A nanobody against a bacterial glutaredoxin

How can a few loops grip a surface that mixes charged side chains with small hydrophobic patches? Burying hydrophobic groups is rewarding, but a charge stripped of water needs a partner in return. That was the problem posed by this site on a bacterial glutaredoxin. All structures and binding effects here are computed estimates, which only experiments could confirm.

The target: MQPVTLYATATCPYCHRAEQLLAQKGVADVTLIRVDLDADARQRMVTVTGRRTVPQIFVGDTHVGGYDDLAALERAGKLDLLLAGA

The starting nanobody: QVQLVESGGGLVQAEGSLRLSCLVSGDVKYYISMGWYRQAPGKQREFVARINFYDGTYYADSVRGRFTISKDNSKKTLYLQMGSLQPEDTAVYYCRLKIRNYYWGQGTQVTVSS

Numbering runs sequentially along each chain, without an antibody scheme. Every mutation was in the binder, and each step was built on and compared with the incumbent, the best design so far.

The first step put serine in place of Phe53 and tryptophan in place of Tyr54, both in CDR2, and scored below the starting design. Tryptophan kept tyrosine's contacts with the target's Ile33 and Arg44, but serine hardly reached Arg44, where phenylalanine had rested. That lost packing may have been the cost.

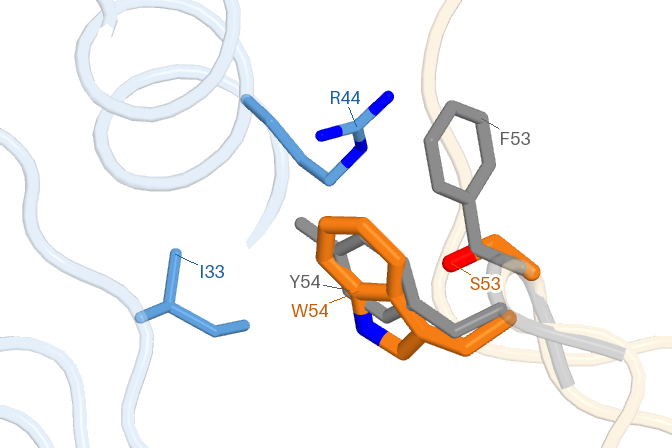
Ser53 and Trp54 near target Ile33 and Arg44, with old side chains gray, new ones orange and target residues blue. These views use one predicted model apiece and draw its polar contacts as dashes; the text goes by what most predictions agree on, which may be fewer bonds.

Aspartate in place of Tyr31, in CDR1, with glutamine in place of Phe53, was computed to be very unfavorable. No reliable pose emerged, so only the old contacts offered clues. Tyr31 had grazed the target's Val48 and Phe53 had leaned on its Arg44, and both rings had given way to polar groups.

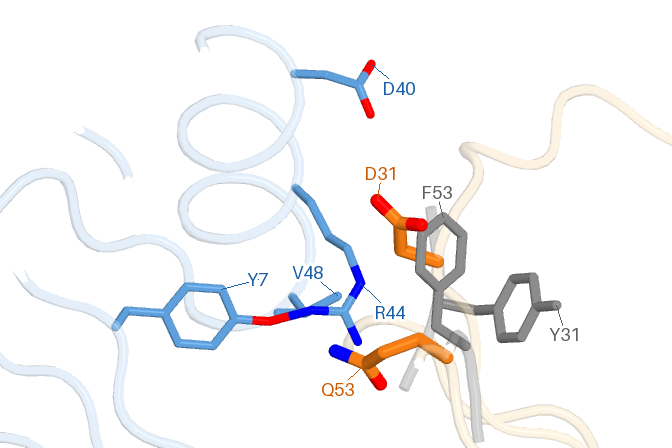
Asp31 and Gln53 laid onto the earlier pose, near target Arg44 and Val48.

With arginine in place of Tyr30 and alanine in place of Tyr54, the modelled interaction got much weaker, and the pose became uncertain. Tyr30, in CDR1, had lain along a target helix, touching Asp40, Gln43, Arg44 and Thr47 and hydrogen bonding to the first two. Arginine lacks that flat ring, while alanine probably surrendered the contacts at 54.

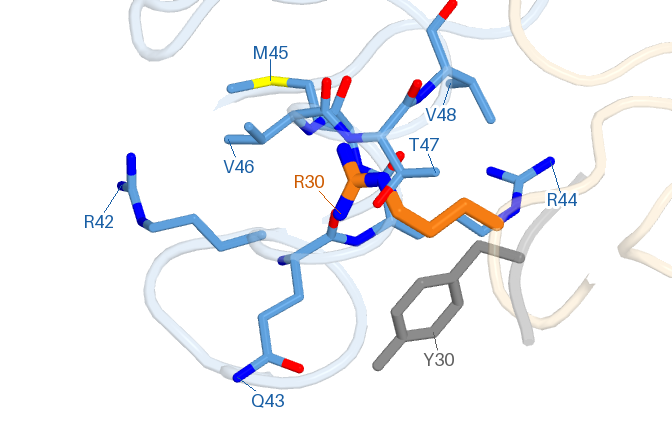
Arg30 laid onto the earlier pose, near target Gln43, Arg44 and Thr47.

Next came phenylalanine in place of Tyr31, isoleucine in place of Phe53 and leucine in place of Tyr54, which scored far below the incumbent. The original rings had met the target's Val48, Arg44 and Ile33. Hydrophobic character alone apparently could not preserve the fit, as the model found no convincing arrangement.

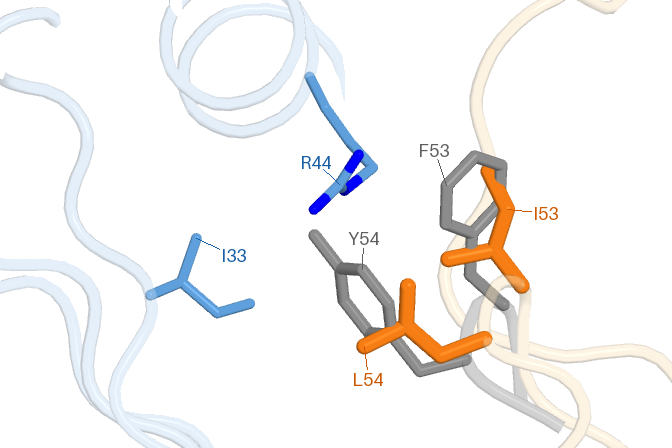
Ile53 and Leu54 near target Ile33 and Arg44.

Methionine in place of Tyr31 and serine in place of Tyr58 were greatly inferior by the score. Tyr58, in CDR2, had rested against the target's Pro3, a common pairing of rings that serine cannot imitate. With the docking unresolved, however, neither mutation could be singled out.

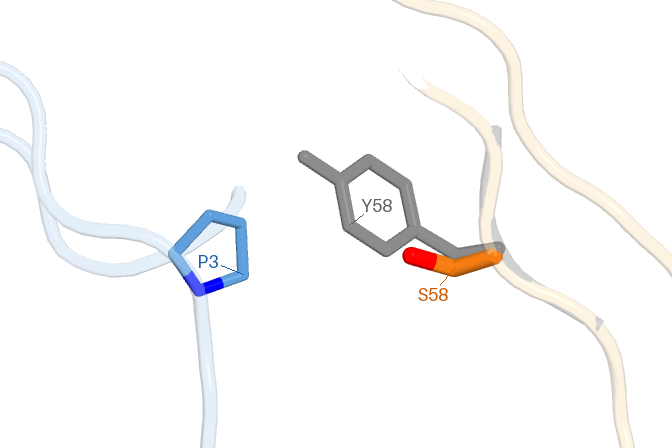
Ser58 laid onto the earlier pose, near target Pro3.

The modelled interaction also weakened sharply with proline in place of Ile32, asparagine in place of Arg50 and phenylalanine in place of Tyr54. Ile32, in CDR1, had touched the target's Val48, Phe58 and Asp61, and Arg50, in CDR2, had formed a salt bridge with Asp61. Losing that charge or constraining the backbone with proline could explain why no trustworthy pose remained.

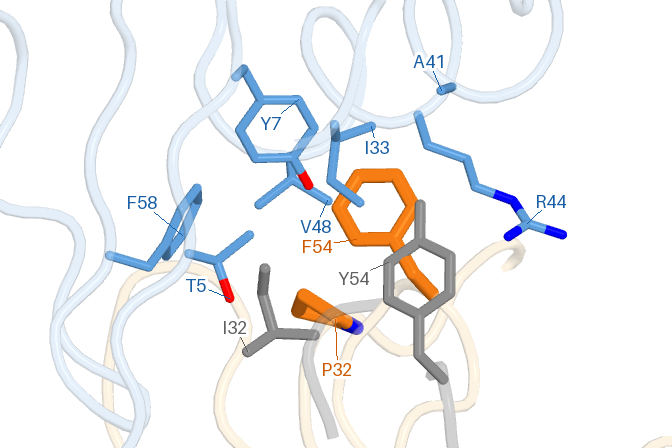
Pro32 and Phe54 near target Ile33, Arg44, Val48 and Phe58.

Arginine in place of Lys29, valine in place of Tyr30 and methionine in place of Arg100 together scored far lower. Position 29, in CDR1, kept the charge that had paired with the target's Asp40. But Tyr30's ring was gone, as was the CDR3 arginine that had lain across the target's Val48, Thr49 and Gly50. The binder's placement was left in doubt.

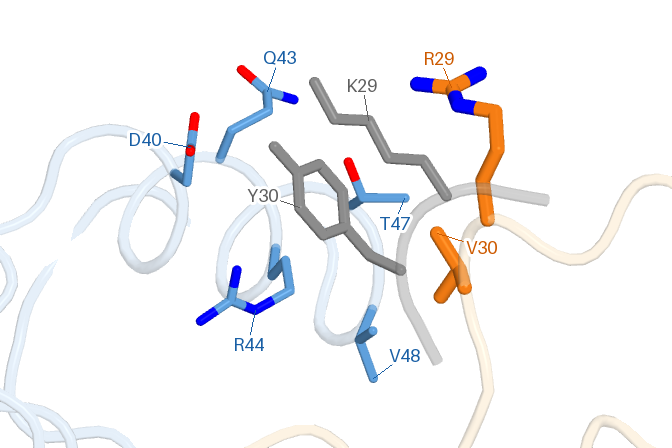
Arg29 and Val30 near target Asp40, Gln43, Arg44 and Thr47.

Serine in place of Tyr30 with glycine in place of Arg100 was likewise computed to be strongly unfavorable, with no dependable pose. Serine retained a hydroxyl but presumably lacked the reach to cover the target helix, and glycine left no side chain for the neighboring loop.

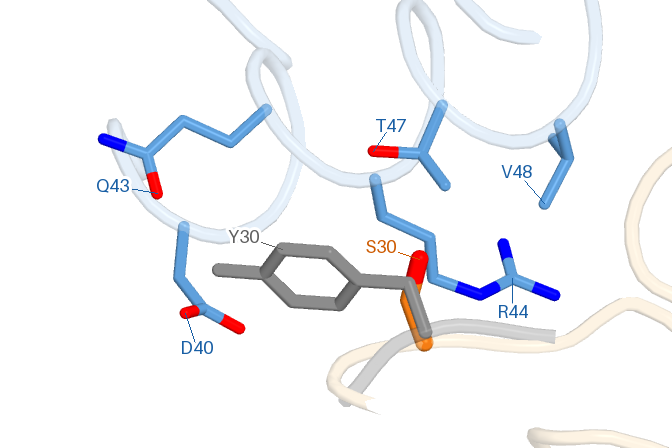
Ser30 laid onto the earlier pose, near target Asp40, Gln43 and Thr47.

Glutamine in place of Ser33, methionine in place of Phe53 and tyrosine in place of Lys98 fell far below the incumbent in score. Ser33, in CDR1, had hydrogen bonded to the target's Asp61, which Lys98, in CDR3, had just brushed. Bulkier groups may have crowded that aspartate, though the pose was too uncertain to tell.

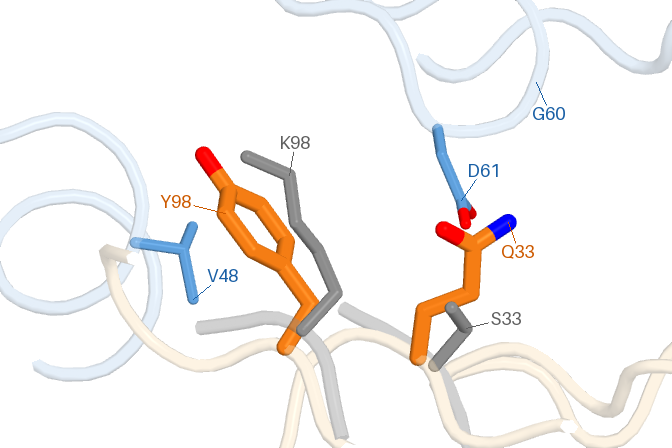
Gln33 and Tyr98 laid onto the earlier pose, near target Gly60 and Asp61.

Aspartate in place of Tyr54, asparagine in place of Gly56 and tyrosine in place of Arg96 made the modelled interaction stronger. Position 54 traded packing for a salt bridge with the target's Arg44, while Asn56 made no steady contact. In CDR3, position 96 exchanged its salt bridge with the target's Asp61 for a hydrogen bond, and the binder's Tyr102 added another. The binder's Lys29 lost its bridge to target Asp40. Better matching of polar partners plausibly outweighed the losses, and all three mutations were carried forward.

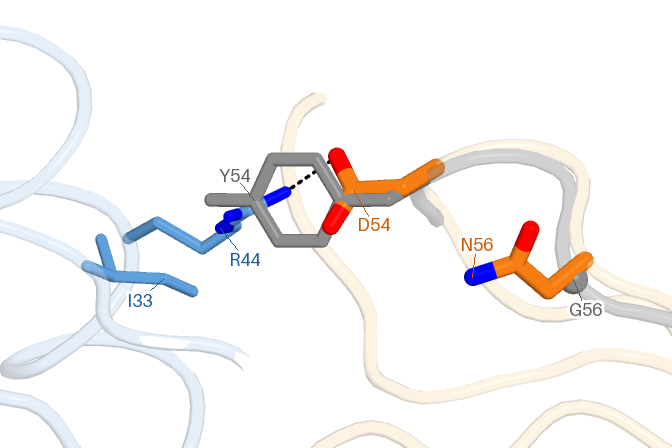
Asp54 and Asn56 with target Ile33 and Arg44.

Against this new incumbent, leucine in place of Tyr30, tyrosine in place of Phe53 and serine in place of Lys98 scored much lower, and gave no credible pose. Leucine could not supply Tyr30's side-chain hydrogen bonding, and serine was probably too short to lie against the target's Asp61 as Lys98 now did.

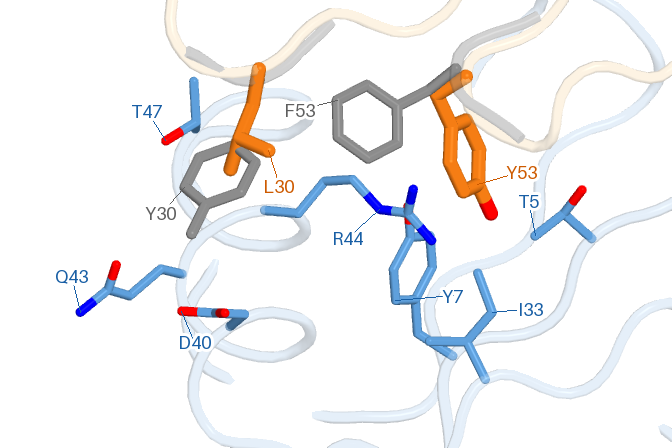
Leu30 and Tyr53 laid onto the earlier pose, near target Asp40, Gln43 and Arg44.

Asparagine in place of Asp54, arginine in place of Tyr96 and aspartate in place of Ile99 were computed to be highly unfavorable. The docking became unreliable. These mutations removed the charge facing the target's Arg44, the hydroxyl serving its Asp61, and a hydrophobic CDR3 contact with its Thr47. Any of those might have mattered.

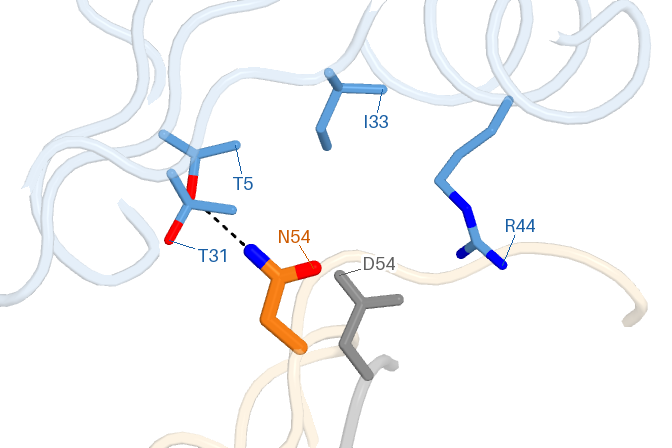
Asn54 near target Thr31, Ile33 and Arg44.

Proline in place of Arg50, methionine in place of Tyr96 and isoleucine in place of Tyr102 proved far inferior by the score. All three original side chains had offered polar partners to the target's Asp61, and none of the replacements could. Stranding that carboxylate was a likely reason the model settled on no clear pose.

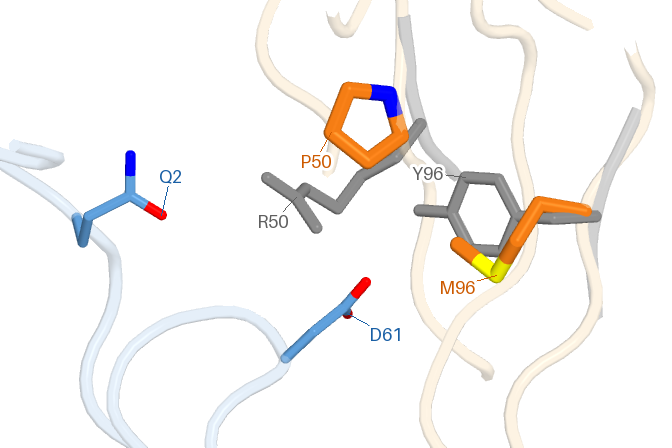
Pro50 and Met96 laid onto the earlier pose, near target Gln2 and Asp61.

Methionine in place of Phe53, this time alone, scored above the incumbent and was kept. Like phenylalanine, it packed against the target's Arg44. Elsewhere the binder's Lys29 regained its salt bridge, Asp54 met target Thr31, and Asn56 reached target Pro3. The flexible side chain perhaps let the loops settle more closely. Its earlier showing alongside Gln33 and Tyr98 had thus been a poor guide to its worth here.

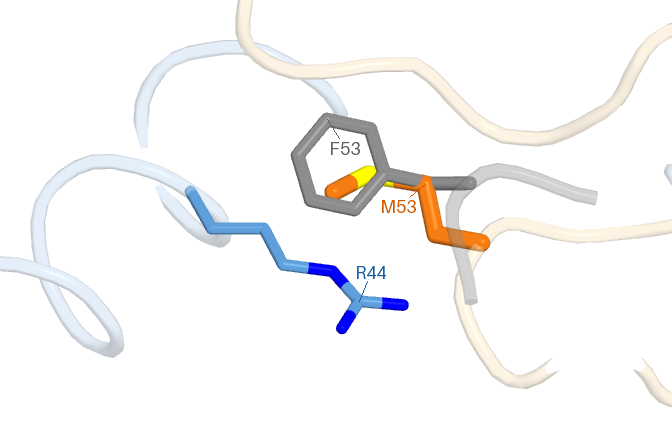
Met53 with target Arg44.

With arginine in place of Lys29, serine in place of Asn56 and leucine in place of Tyr58, the modelled interaction became far weaker and its geometry doubtful. Asn56 had by now been hydrogen bonding to the target's Thr31. Tyr58 had covered the target's first three residues and bonded to the backbone of its Ala84. The shorter replacements probably could not maintain this edge of the interface.

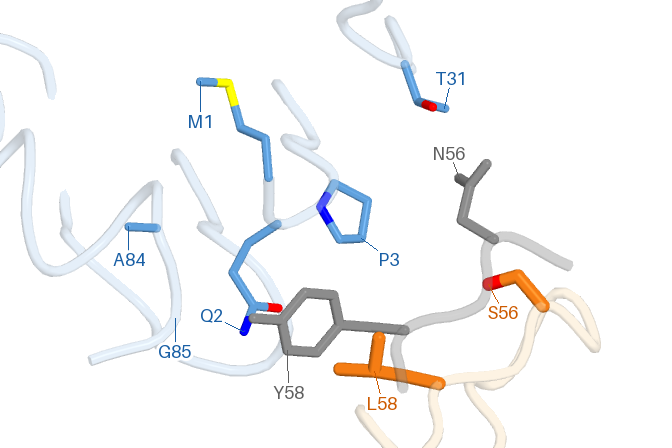
Ser56 and Leu58 near target Pro3, Thr31 and Ala84.

Valine in place of Ile32 and leucine in place of Met34, both in CDR1, were computed to be favorable, and both entered the incumbent. Valine stayed against the target's Val48 and Phe58 but no longer touched its Asp61, and the binder's Lys98 lost a hydrogen bond to that aspartate's backbone. Position 34 had no steady target contact before or after. The contacts did not explain the gain.

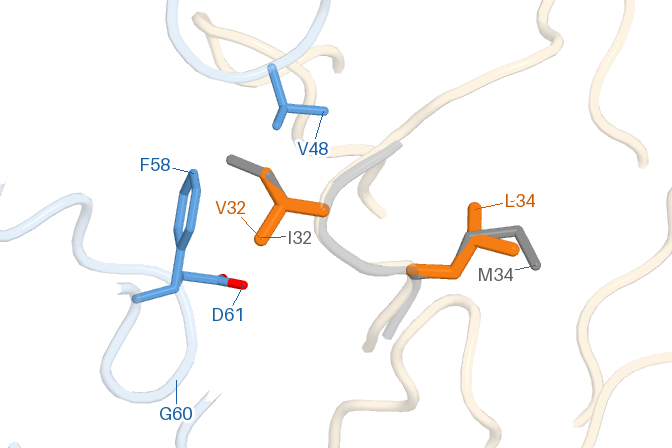
Val32 and Leu34 with target Val48, Phe58 and Asp61.

Methionine in place of Tyr30, on its own, scored far below the incumbent and yielded no secure pose. Here the loss could be assigned to one position. A flexible hydrophobic chain apparently could not replace a ring that both covered the target helix and hydrogen bonded to its Asp40, in keeping with every other variant tried there.

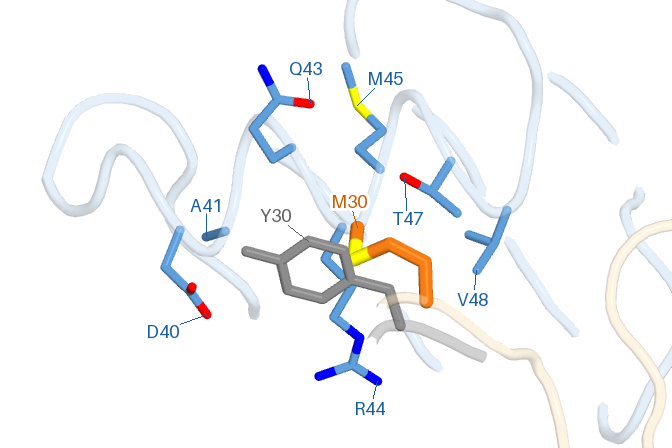
Met30 laid onto the earlier pose, near target Asp40, Gln43, Arg44 and Thr47.

Threonine in place of Asn52, phenylalanine in place of Met53 and arginine in place of Tyr96 were inferior by the score. Position 52, in CDR2, lost its faint touch on the target's Pro3 and Thr5, while Phe53 still met target Arg44. Arg96 restored a salt bridge to target Asp61, but the binder's Tyr102 lost its hydrogen bond there. An extra ion pair did not guarantee stronger predicted binding.

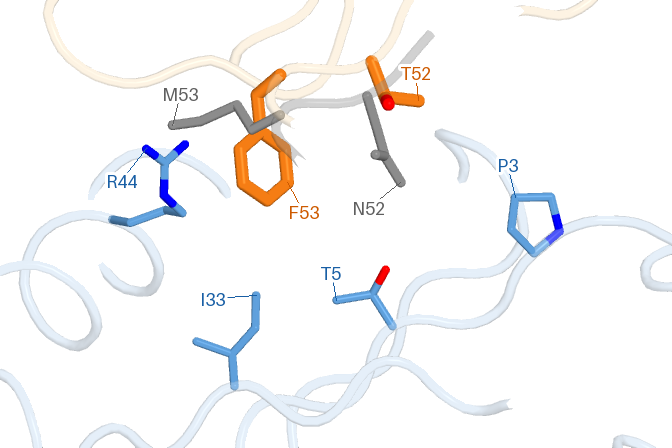
Thr52 and Phe53 with target Pro3, Thr5 and Arg44.

The best design overall therefore carried Val32, Leu34, Met53, Asp54, Asn56 and Tyr96. It scored far above the start, with a confidently predicted interface.

Its sequence: QVQLVESGGGLVQAEGSLRLSCLVSGDVKYYVSLGWYRQAPGKQREFVARINMDDNTYYADSVRGRFTISKDNSKKTLYLQMGSLQPEDTAVYYCYLKIRNYYWGQGTQVTVSS

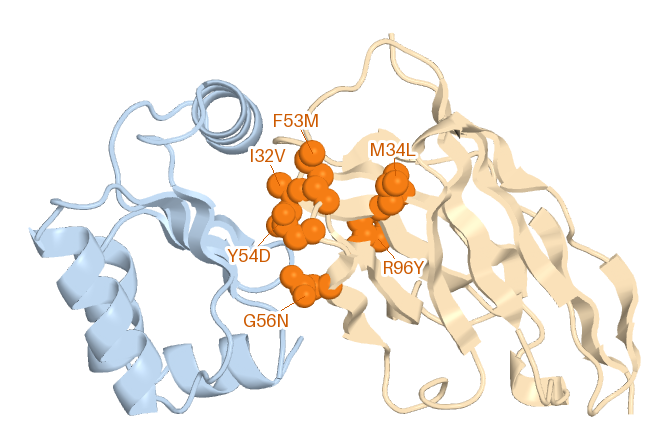
The final complex, with target pale blue, binder pale orange and side chains differing from the start as orange spheres.

What did this target want? Along its helix, the predictions favored the binder's Tyr30, with Lys29 opposite target Asp40 and flexible Met53 and acidic Asp54 against target Arg44. Around the target's Asp61, they favored one salt bridge, from Arg50, and neutral hydroxyls from Ser33, Tyr96 and Tyr102, with Lys98 alongside. The favored design also set a small hydrophobic residue at 32 against target Val48 and Phe58, laid Ile99 and Arg100 by target Thr47, and placed polar Asn56 and aromatic Tyr58 near target Pro3.

The predictions argued against replacing Tyr30, stripping Asp61 of polar partners, or shrinking the binder's side chains at 58 and 100. Only the preferences at 30 and 53 were isolated by single mutations, and the rest remained inferences from combined changes and modelled contacts.